Target, a DUF3303 domain-containing protein from Thermoplasma: MAFVIFKSKGDDENAINNFLQEDRVSRMTVLKRDGSMYGEDGTIYLFEGNDEAVNYVKSIKPASMVELDSKEAEKIYRKIKEENDNAEEGMGFVFG

Starting nanobody (VHH), numbered sequentially along the chain: QVQLQESGGGLVQAGGSLRLSCAASGSTSSIYAMGWYRQAPGKQRELVAVIAGRYTNYADSVKGRFTISRDNAKNTVYLQMDSLRPEDTAVYYCNAFDDSDGGVTYWGQGTQVTVSS

Predicted complex (target, then binder):
């Protein structure tokens, strides 16, 4: 599973909303986070899919969204996966 | 199962215009989006423009000068290139994004655009 992370400083909100509501994009797994939690200004958006779907998303992103470089994106991705794992463990204790 | 054929490239003077065409054939019913990329010698291939239904997106370097359009009846995408500059010189590739199997991309062979000063 491939991924890409974009960053936005909140400018051009209409273009970002149009992008997120684009039919194919709206059907992807998308995660929105406050970038300050990850050392970034603005808001970050994580997209997951096969290589072709990720490349497509890169081709249609608005100019106001900036693709994070791969090393930075990988660090953030790992933190997000760690957060999800911890939340699942907490839910398990609630059920068990 | 999709073939893409570009046409319309050539030599043009700076400030001039060209119109590229890319016709899709084969199993075209699942093509979701079409677009144009370009690659100059020694450079990485870069996005120029993409069209998906009514949604369009352009590279900053071509915004206001290039216009992408699509004729669904002809399964053809066009790139109108105006106010051409020498830095637009590249091989221009058409692509198509098919939404089958989570995503499949098809590429054309490319057409040379050369802008002389």
């Amino acid at each position: 599973m491939a991924f890409v992370i974009f960053k936005s400083k909140g400018d051009d909100e209409n273009a970002i909303n149009n992008f997120l509501q684009e039919d194919r994009v709206s059907r992807m797994t998308v995660l929105k986070r406050d970038g300050s939690m990850y050392g970034e200004d603005g808001t970050i958006y994580l997209f997951e899919g096969n290589d072709e779907a990720v490349n497509y998303v890169k081709s249609i992103k608005p100019a106001s969204m900036v693709e994070l470089d791969s090393k930075e994106a990988e660090k953030i991705y790992r933190k997000i996966k760690e957060e999800n794992d911890n939340a699942e463990e907490g839910m398990g204790f609630v059920f068990g | 199962q999709v073939q893409l054929q570009e046409s319309g490239g050539g030599l043009v003077q700076a400030g001039g215009s060209l119109r590229l065409s890319c016709a899709a054939s084969g199993s075209t019913s699942s093509i979701y989006a079409m677009g144009w990329y370009r690659q100059a010698p020694g450079k990485q291939r870069e996005l120029v423009a993409v069209i998906a239904g009514r949604y369009t997106n352009y590279a900053d370097s071509v915004k206001g000068r290039f216009t992408i359009s699509r004729d669904n009846a002809k399964n053809t995408v066009y790139l109108q290139m105006d106010s051409l500059r020498p830095e637009d010189t590249a091989v221009y590739y058409c692509n198509a994004f098919d939404d089958s199997d989570g995503g499949v991309t098809y590429w054309g062979q490319g057409t040379q655009v050369t802008v002389s000063s």

All structures and binding effects described here are computed predictions, and none has been measured.

## Valine at 102

Basically, valine in place of Gly102 in the binder's CDR3 pushes predicted binding upward. The glycine's backbone hydrogen-bonds to the target's Arg24. With valine the pose shifts, and the residue instead packs against the target's Asp51 and forms backbone hydrogen bonds with Glu52 and Asn55.

Elsewhere, binder Leu47 meets target Ala63, binder Asn57 meets target Pro62, and the backbone of binder Thr56 bonds to target Asn18. Binder Tyr32 gives up its contacts with target Glu22 and its bond to the Arg24 backbone. The gain probably reflects this whole rearrangement. The variant becomes the reference.

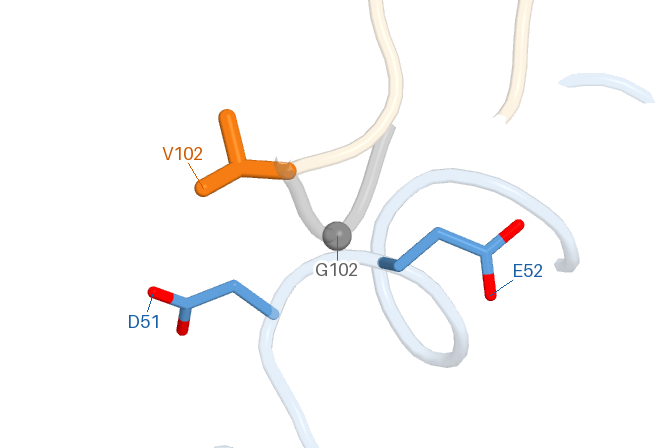
Valine (orange) in place of Gly102 (gray) near target Asp51 and Glu52 (blue), with the old binder laid onto the new pose. Here and below, any dashes link polar atoms that lie close in one sampled model; the discussion ignores those that don't recur across predictions.

## Tyrosine at 97

For binding to the target, tyrosine in place of Phe97 in CDR3 is predicted to be strongly detrimental. The phenylalanine lies against a target helix, touching Glu52, Asn55, Tyr56 and Ser59. Tyrosine adds only a hydroxyl, yet the variant has no reliable pose. A buried hydroxyl needs a well-placed partner and may not find one in this background. The reference keeps Phe97.

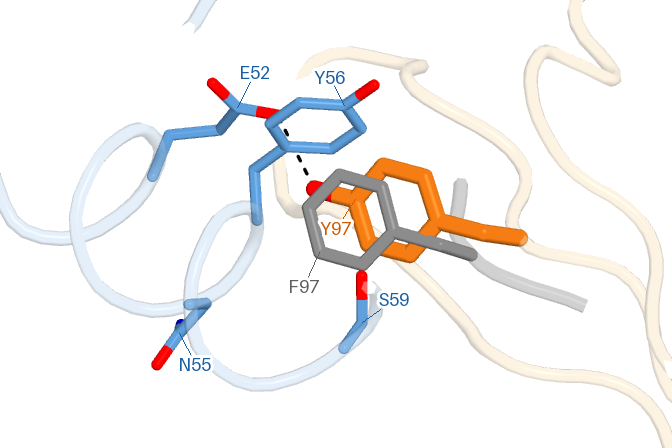
Tyrosine in place of Phe97, with target Glu52, Asn55, Tyr56 and Ser59.

## Aspartate at 97

In this binder, aspartate in place of Phe97 sharply reduces predicted binding, and the complex cannot be modelled with confidence. Aspartate removes the ring that covers the target helix and would put a negative charge near the target's Glu52. Either could account for the loss, and the change is dropped.

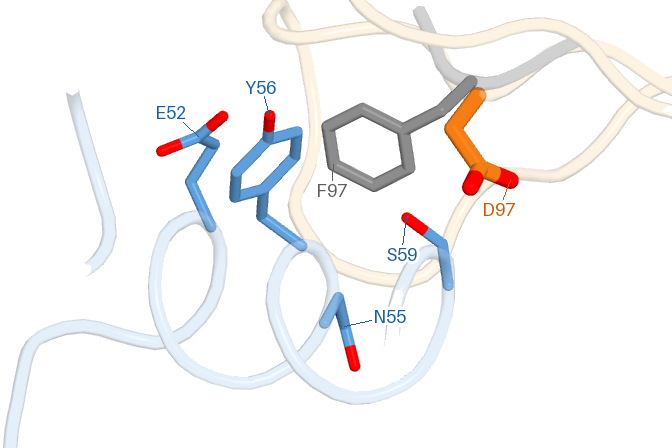
Aspartate in place of Phe97, laid onto the reference pose beside target Glu52, Asn55, Tyr56 and Ser59.

## Leucine at 50

Leucine in place of Val50 in CDR2 pushes predicted binding downward. The valine makes a hydrophobic contact with the target's Ile60, whereas the leucine variant has an uncertain placement. Leucine is also hydrophobic but longer and differently branched, so the likely problem is fit. Val50 stays.

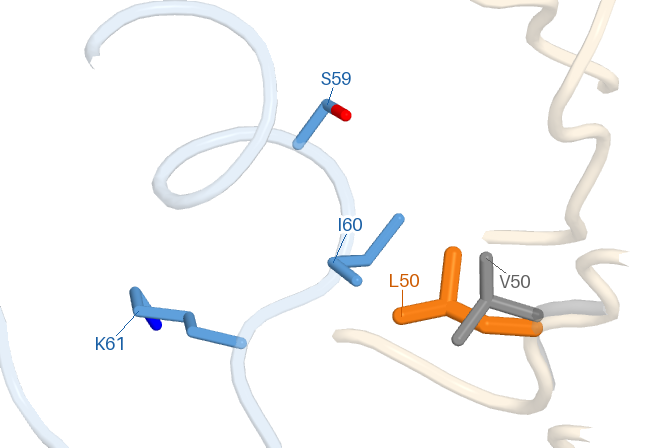
Leucine in place of Val50, with target Ser59, Ile60 and Lys61.

## Lysine at 99

For binding, lysine in place of Asp99 in CDR3 is computed to be very detrimental. The aspartate packs against the target's Arg24 and Glu52, forming a salt bridge with the first while sitting close to the like charge of the second. Reversing the charge leaves no dependable pose, which suggests that pairing with Arg24 matters more than relieving repulsion from Glu52. Asp99 is retained.

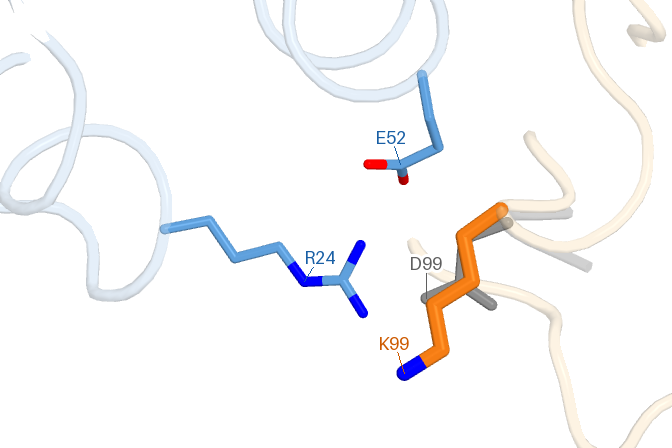
Lysine in place of Asp99, laid onto the reference pose near target Arg24 and Glu52.

## Tryptophan at 57

In this binder, tryptophan in place of Asn57 in CDR2 greatly reduces modelled binding. The asparagine rests on Pro62 in a target loop. Aromatic rings often stack well on proline, but this variant finds no convincing arrangement, perhaps because the indole is too large for the space beside the loop. The reference is unchanged.

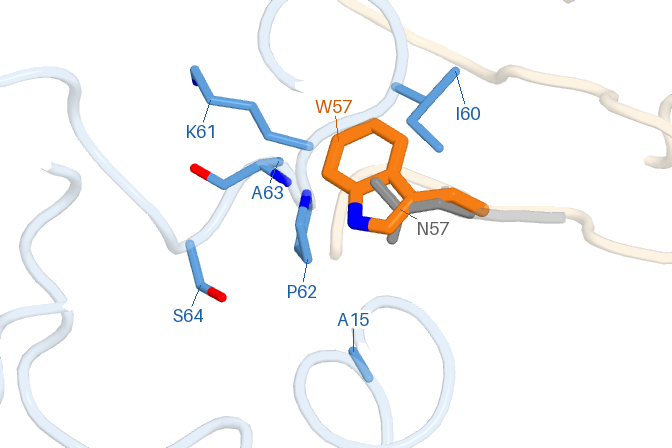
Tryptophan in place of Asn57, laid onto the reference pose by target Ala15 and the stretch from Ile60 to Ser64.

## Leucine at 102

Basically, leucine in place of Val102 pushes predicted binding far downward. Valine packs on the target's Asp51 while its backbone bonds to Glu52 and Asn55; with leucine, the docking becomes uncertain. The longer side chain may prevent the CDR3 backbone from approaching the helix so closely. Valine remains.

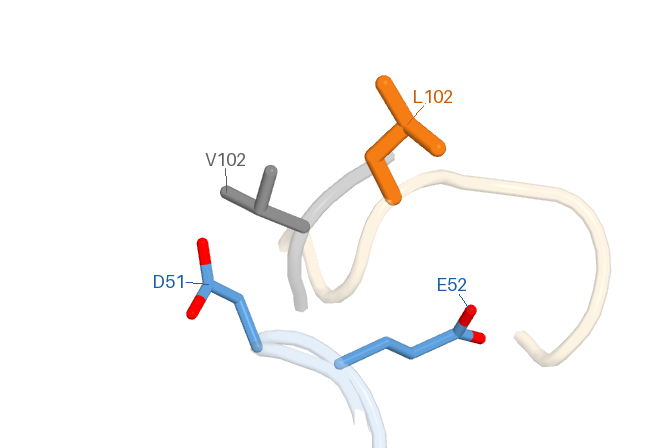
Leucine in place of Val102, with target Asp51 and Glu52.

## Tyrosine at 102

For binding to the target, tyrosine in place of Val102 is expected to be detrimental. Valine's packing and backbone bonds give way to a glancing contact with the target's Glu52. Binder Leu47 also leaves target Ala63, and binder Thr56 loses its bond to target Asn18.

In exchange, the binder's Ala33 and Ala52 pack on the target's Tyr56 and Glu22 respectively, and binder Asp60 no longer sits near the like charge of target Asp12. That is apparently too little to offset a poorly fitting ring, and Val102 stays.

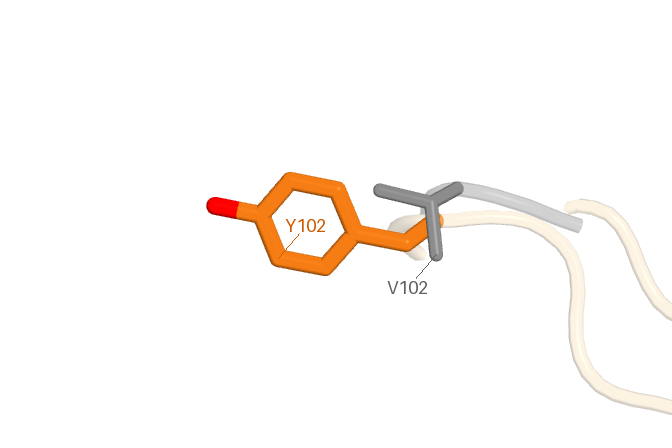
Tyrosine in place of Val102, with the old binder laid onto the new pose and no target residue near enough to draw.

## Alanine at 50

In this binder, alanine in place of Val50 severely reduces predicted binding and yields no trustworthy pose. A methyl group is probably too short to reproduce valine's packing on the target's Ile60. Together with the leucine result, this points to a narrow size preference, and the reference keeps valine.

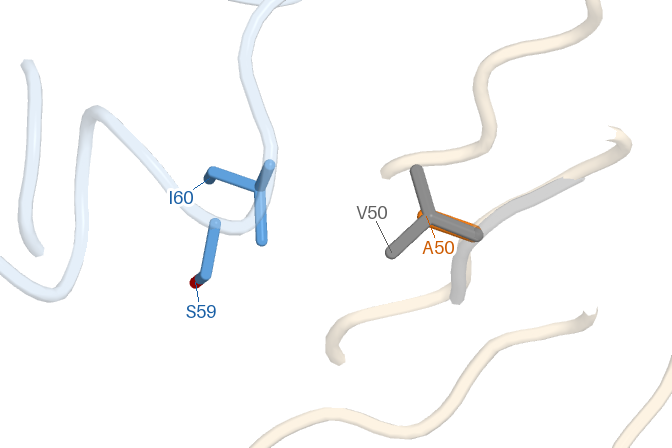
Alanine in place of Val50, with target Ser59 and Ile60.

## Valine at 55

Valine in place of Tyr55 in CDR2 pushes computed binding steeply downward. The tyrosine packs among the target's Asn18, Phe19, Glu22 and Ile60, and hydrogen-bonds to the Ile60 backbone. The variant cannot be placed confidently. Valine has neither the ring's reach nor a hydroxyl, so it presumably forfeits both kinds of contact. It is not carried forward.

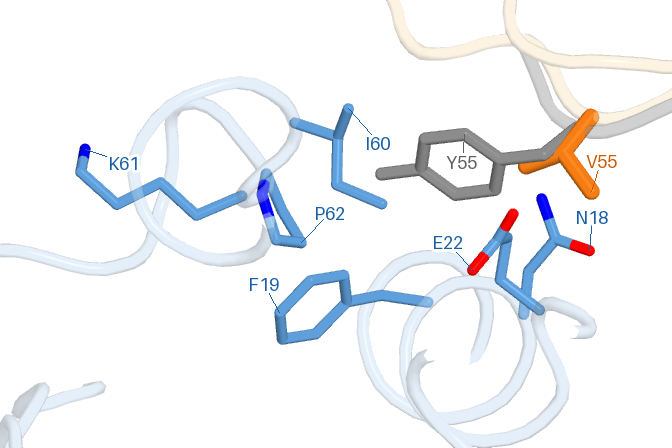
Valine in place of Tyr55, laid onto the reference pose among target Asn18, Phe19, Glu22 and Ile60.

## Histidine at 55

For binding, histidine in place of Tyr55 is predicted to be highly detrimental, again without a well-defined complex. Histidine is aromatic and can hydrogen-bond, but it is shorter and more polar. It probably cannot both cover the target's Phe19 and reach the backbone of Ile60 as tyrosine does. Tyr55 stays.

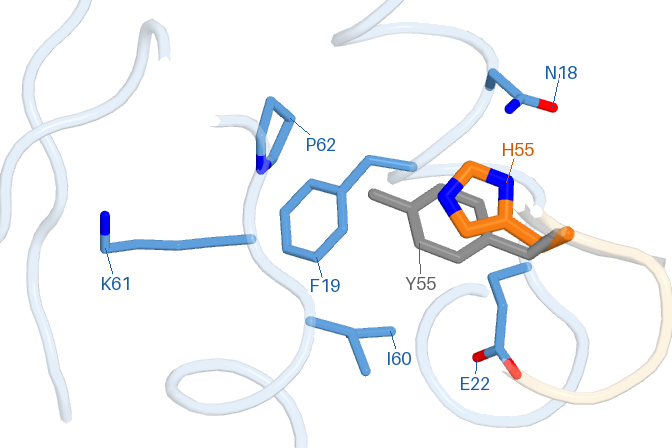
Histidine in place of Tyr55, laid onto the reference pose among target Asn18, Phe19, Glu22 and Ile60.

## Aspartate at 57

In this binder, aspartate in place of Asn57 greatly boosts predicted binding. It preserves the packing on the target's Pro62 and adds a hydrogen bond to the backbone of Ala63. Aspartate is nearly the same shape as asparagine, and its carboxylate is a strong acceptor for a backbone NH, so it plausibly anchors this loop without needing more room. This variant, with Val102 and Asp57, is the new reference.

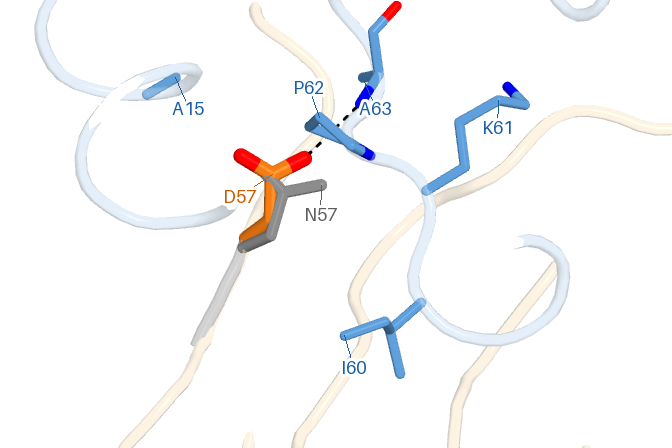
Aspartate in place of Asn57, with target Ala15, Ile60, Lys61, Pro62 and Ala63.

## Lysine at 32

Basically, lysine in place of Tyr32 in CDR1 leaves predicted binding about where it is. Like the tyrosine, lysine packs on the target's Arg24 and Tyr56, although it brings a positive charge close to the arginine, and binder Phe97 loses contact with target Glu52. Its long aliphatic stem seems an adequate substitute for the ring here. With no clear gain, Tyr32 is kept.

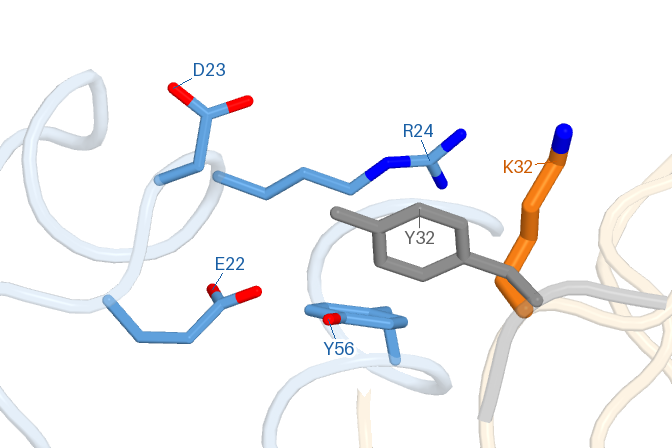
Lysine in place of Tyr32, with target Glu22, Asp23, Arg24 and Tyr56.

## Arginine at 57

For binding to the target, arginine in place of Asp57 is modelled as strongly detrimental. Aspartate's contacts with the target's Pro62 and Ala63 give way to an unresolved pose. Arginine cannot accept a hydrogen bond from a backbone NH and, like tryptophan, is probably too bulky here. The reference retains Asp57.

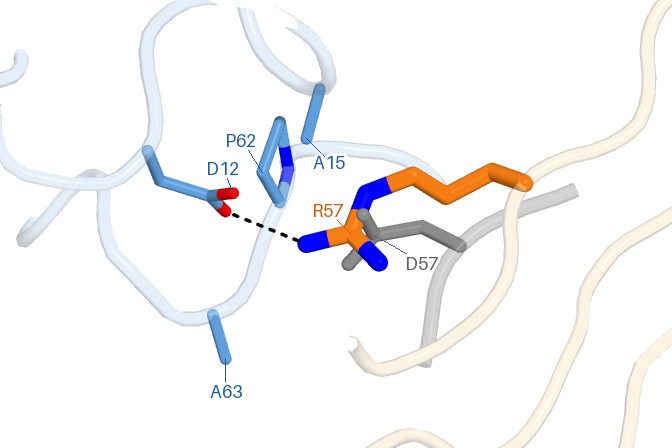
Arginine in place of Asp57, with target Asp12, Ala15, Pro62 and Ala63.

## Leucine at 52

In this binder, leucine in place of Ala52 in CDR2 greatly reduces expected binding. The alanine only brushes the target's Glu22, Tyr56 and Ile60, which might look like a gap to fill. The leucine variant has no credible docking, however, suggesting that the gap is too small for it. Ala52 remains.

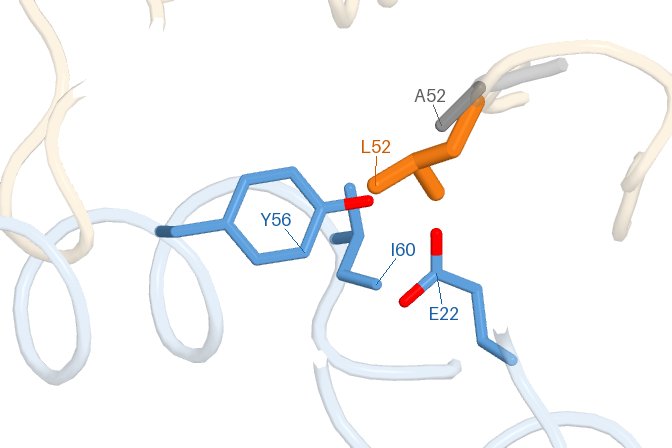
Leucine in place of Ala52, laid onto the reference pose near target Glu22, Tyr56 and Ile60.

## Tyrosine at 97, with Asp57

With Asp57 present, tyrosine in place of Phe97 pushes predicted binding upward. The ring still packs on the target's Asn55, Tyr56 and Ser59, and the residue now hydrogen-bonds to Glu52 and to the backbones of Glu52 and Tyr56. Binder Asp99 stops packing on target Arg24 but keeps the salt bridge.

The same change is strongly unfavorable in the earlier variant, which differs only in having Asn57. One reading is that Asp57 steadies the pose enough for the hydroxyl to find partners. Tyr97 joins the reference.

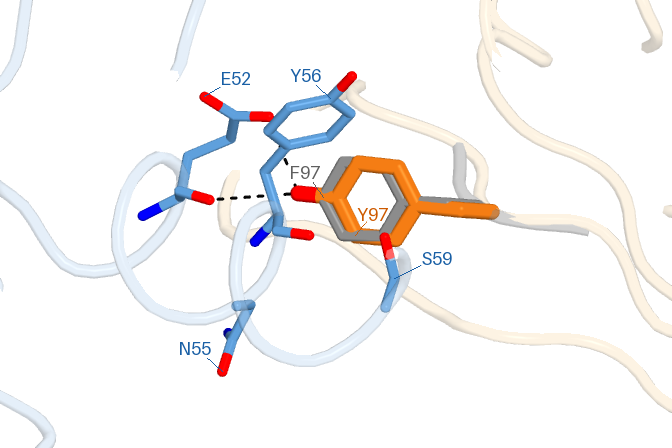
Tyrosine in place of Phe97, with target Glu52, Asn55, Tyr56 and Ser59.

## Threonine at 32

For binding, threonine in place of Tyr32 is predicted to be very detrimental. Threonine only grazes the target's Arg24 and Tyr56, where tyrosine packs against both. Binder Tyr97 also loses its hydrogen bonds to target Glu52, so a short side chain here seems to weaken the CDR3 contacts as well. The change is dropped.

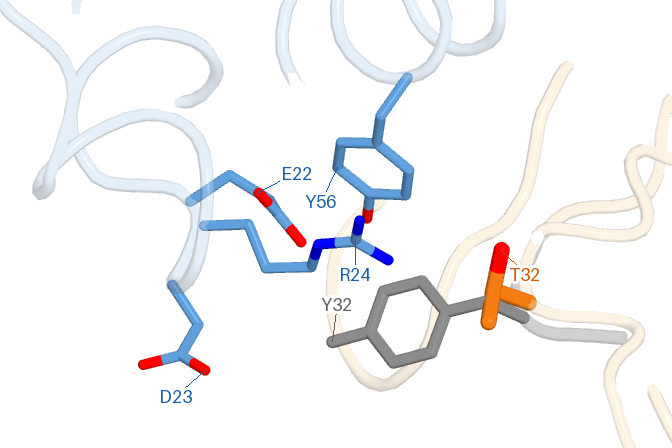
Threonine in place of Tyr32, with target Glu22, Asp23, Arg24 and Tyr56.

## Glycine at 102

In this binder, glycine in place of Val102, a return to the starting residue, sharply reduces computed binding. The backbone bond to the target's Asn55 survives, but the packing on Asp51 disappears. Binder Tyr97 loses its bonds to the target's Glu52 side chain and Tyr56 backbone. Valine probably both supplies contact and restrains CDR3, and it stays.

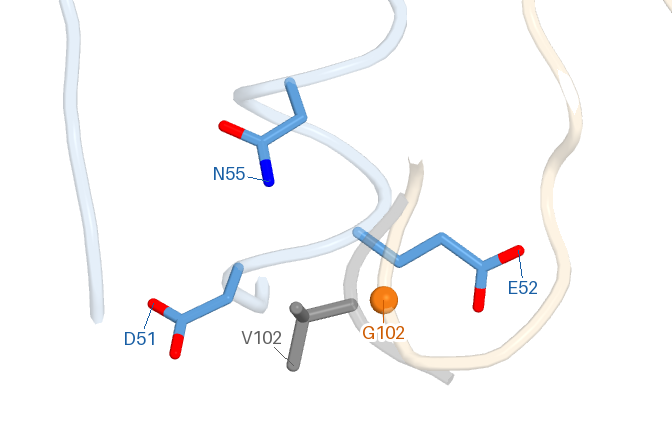
Glycine in place of Val102, with target Asp51, Glu52 and Asn55.

## Lysine at 32, with Tyr97

With Tyr97 present, lysine in place of Tyr32 pushes predicted binding downward. Lysine packs on the target's Tyr56 but no longer on Arg24. Binder Asp99 gains packing on target Glu52, while binder Tyr97 loses its hydrogen bonds to that residue. The change is roughly neutral alongside Phe97, so the cost may come from disturbing bonds that phenylalanine cannot make. Tyr32 is retained.

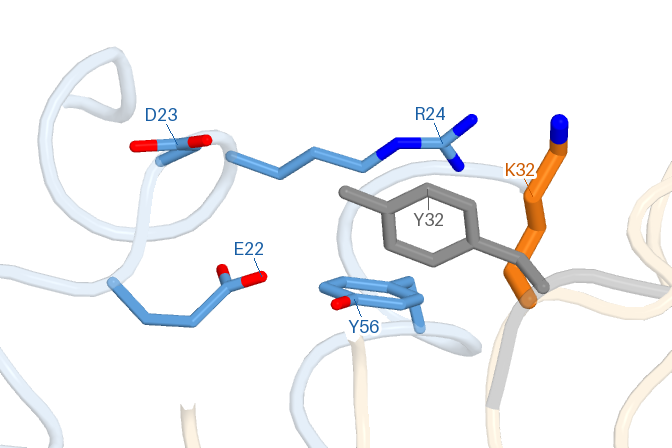
Lysine in place of Tyr32, with target Glu22, Asp23, Arg24 and Tyr56.

## The resulting design

The best design carries Asp57, Tyr97 and Val102. It has a confidently modelled interface and is predicted to bind far better than the starting nanobody.

Final sequence: QVQLQESGGGLVQAGGSLRLSCAASGSTSSIYAMGWYRQAPGKQRELVAVIAGRYTDYADSVKGRFTISRDNAKNTVYLQMDSLRPEDTAVYYCNAYDDSDVGVTYWGQGTQVTVSS

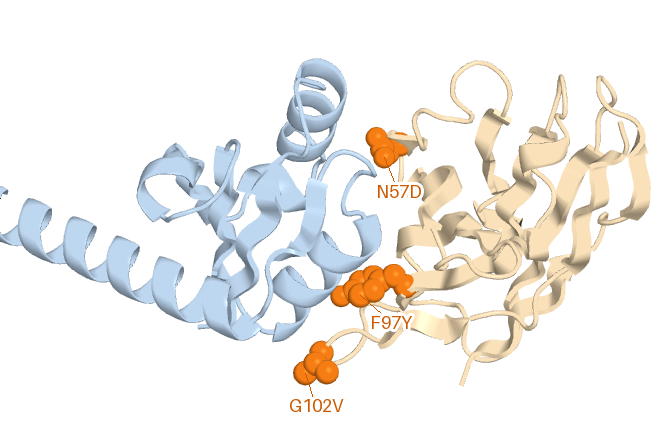
The final complex, with the target in pale blue, the binder in pale orange and the changed side chains as orange spheres.

## What the target wants

In CDR2, the predictions favor a close fit around the target's Ile60 and the loop after it: valine at binder position 50, a small residue at 52, tyrosine at 55, and aspartate at 57 to bond to the target's Ala63 backbone. Supporting contacts, not varied here, join binder Leu47 to target Ala63, the binder Thr56 backbone to target Asn18, and binder Lys63 to target Asp12 through a salt bridge.

In CDR3, they favor an aromatic ring at 97 against the target helix from Glu52 to Ser59, preferably tyrosine once Asp57 is present. Position 99 suits an acid that pairs with target Arg24, and 102 suits a compact valine against target Asp51. In CDR1, tyrosine at 32 covers the target's Arg24 and Tyr56 and appears to support Tyr97.

The predictions disfavor extra bulk at binder positions 50, 52, 57 and 102, smaller side chains at 32, 50, 55 and 102, an acid at 97, and positive charge at 57 or 99. Preferences at 32 and 97 depend on the rest of the binder, so changes there are worth testing again when the reference changes.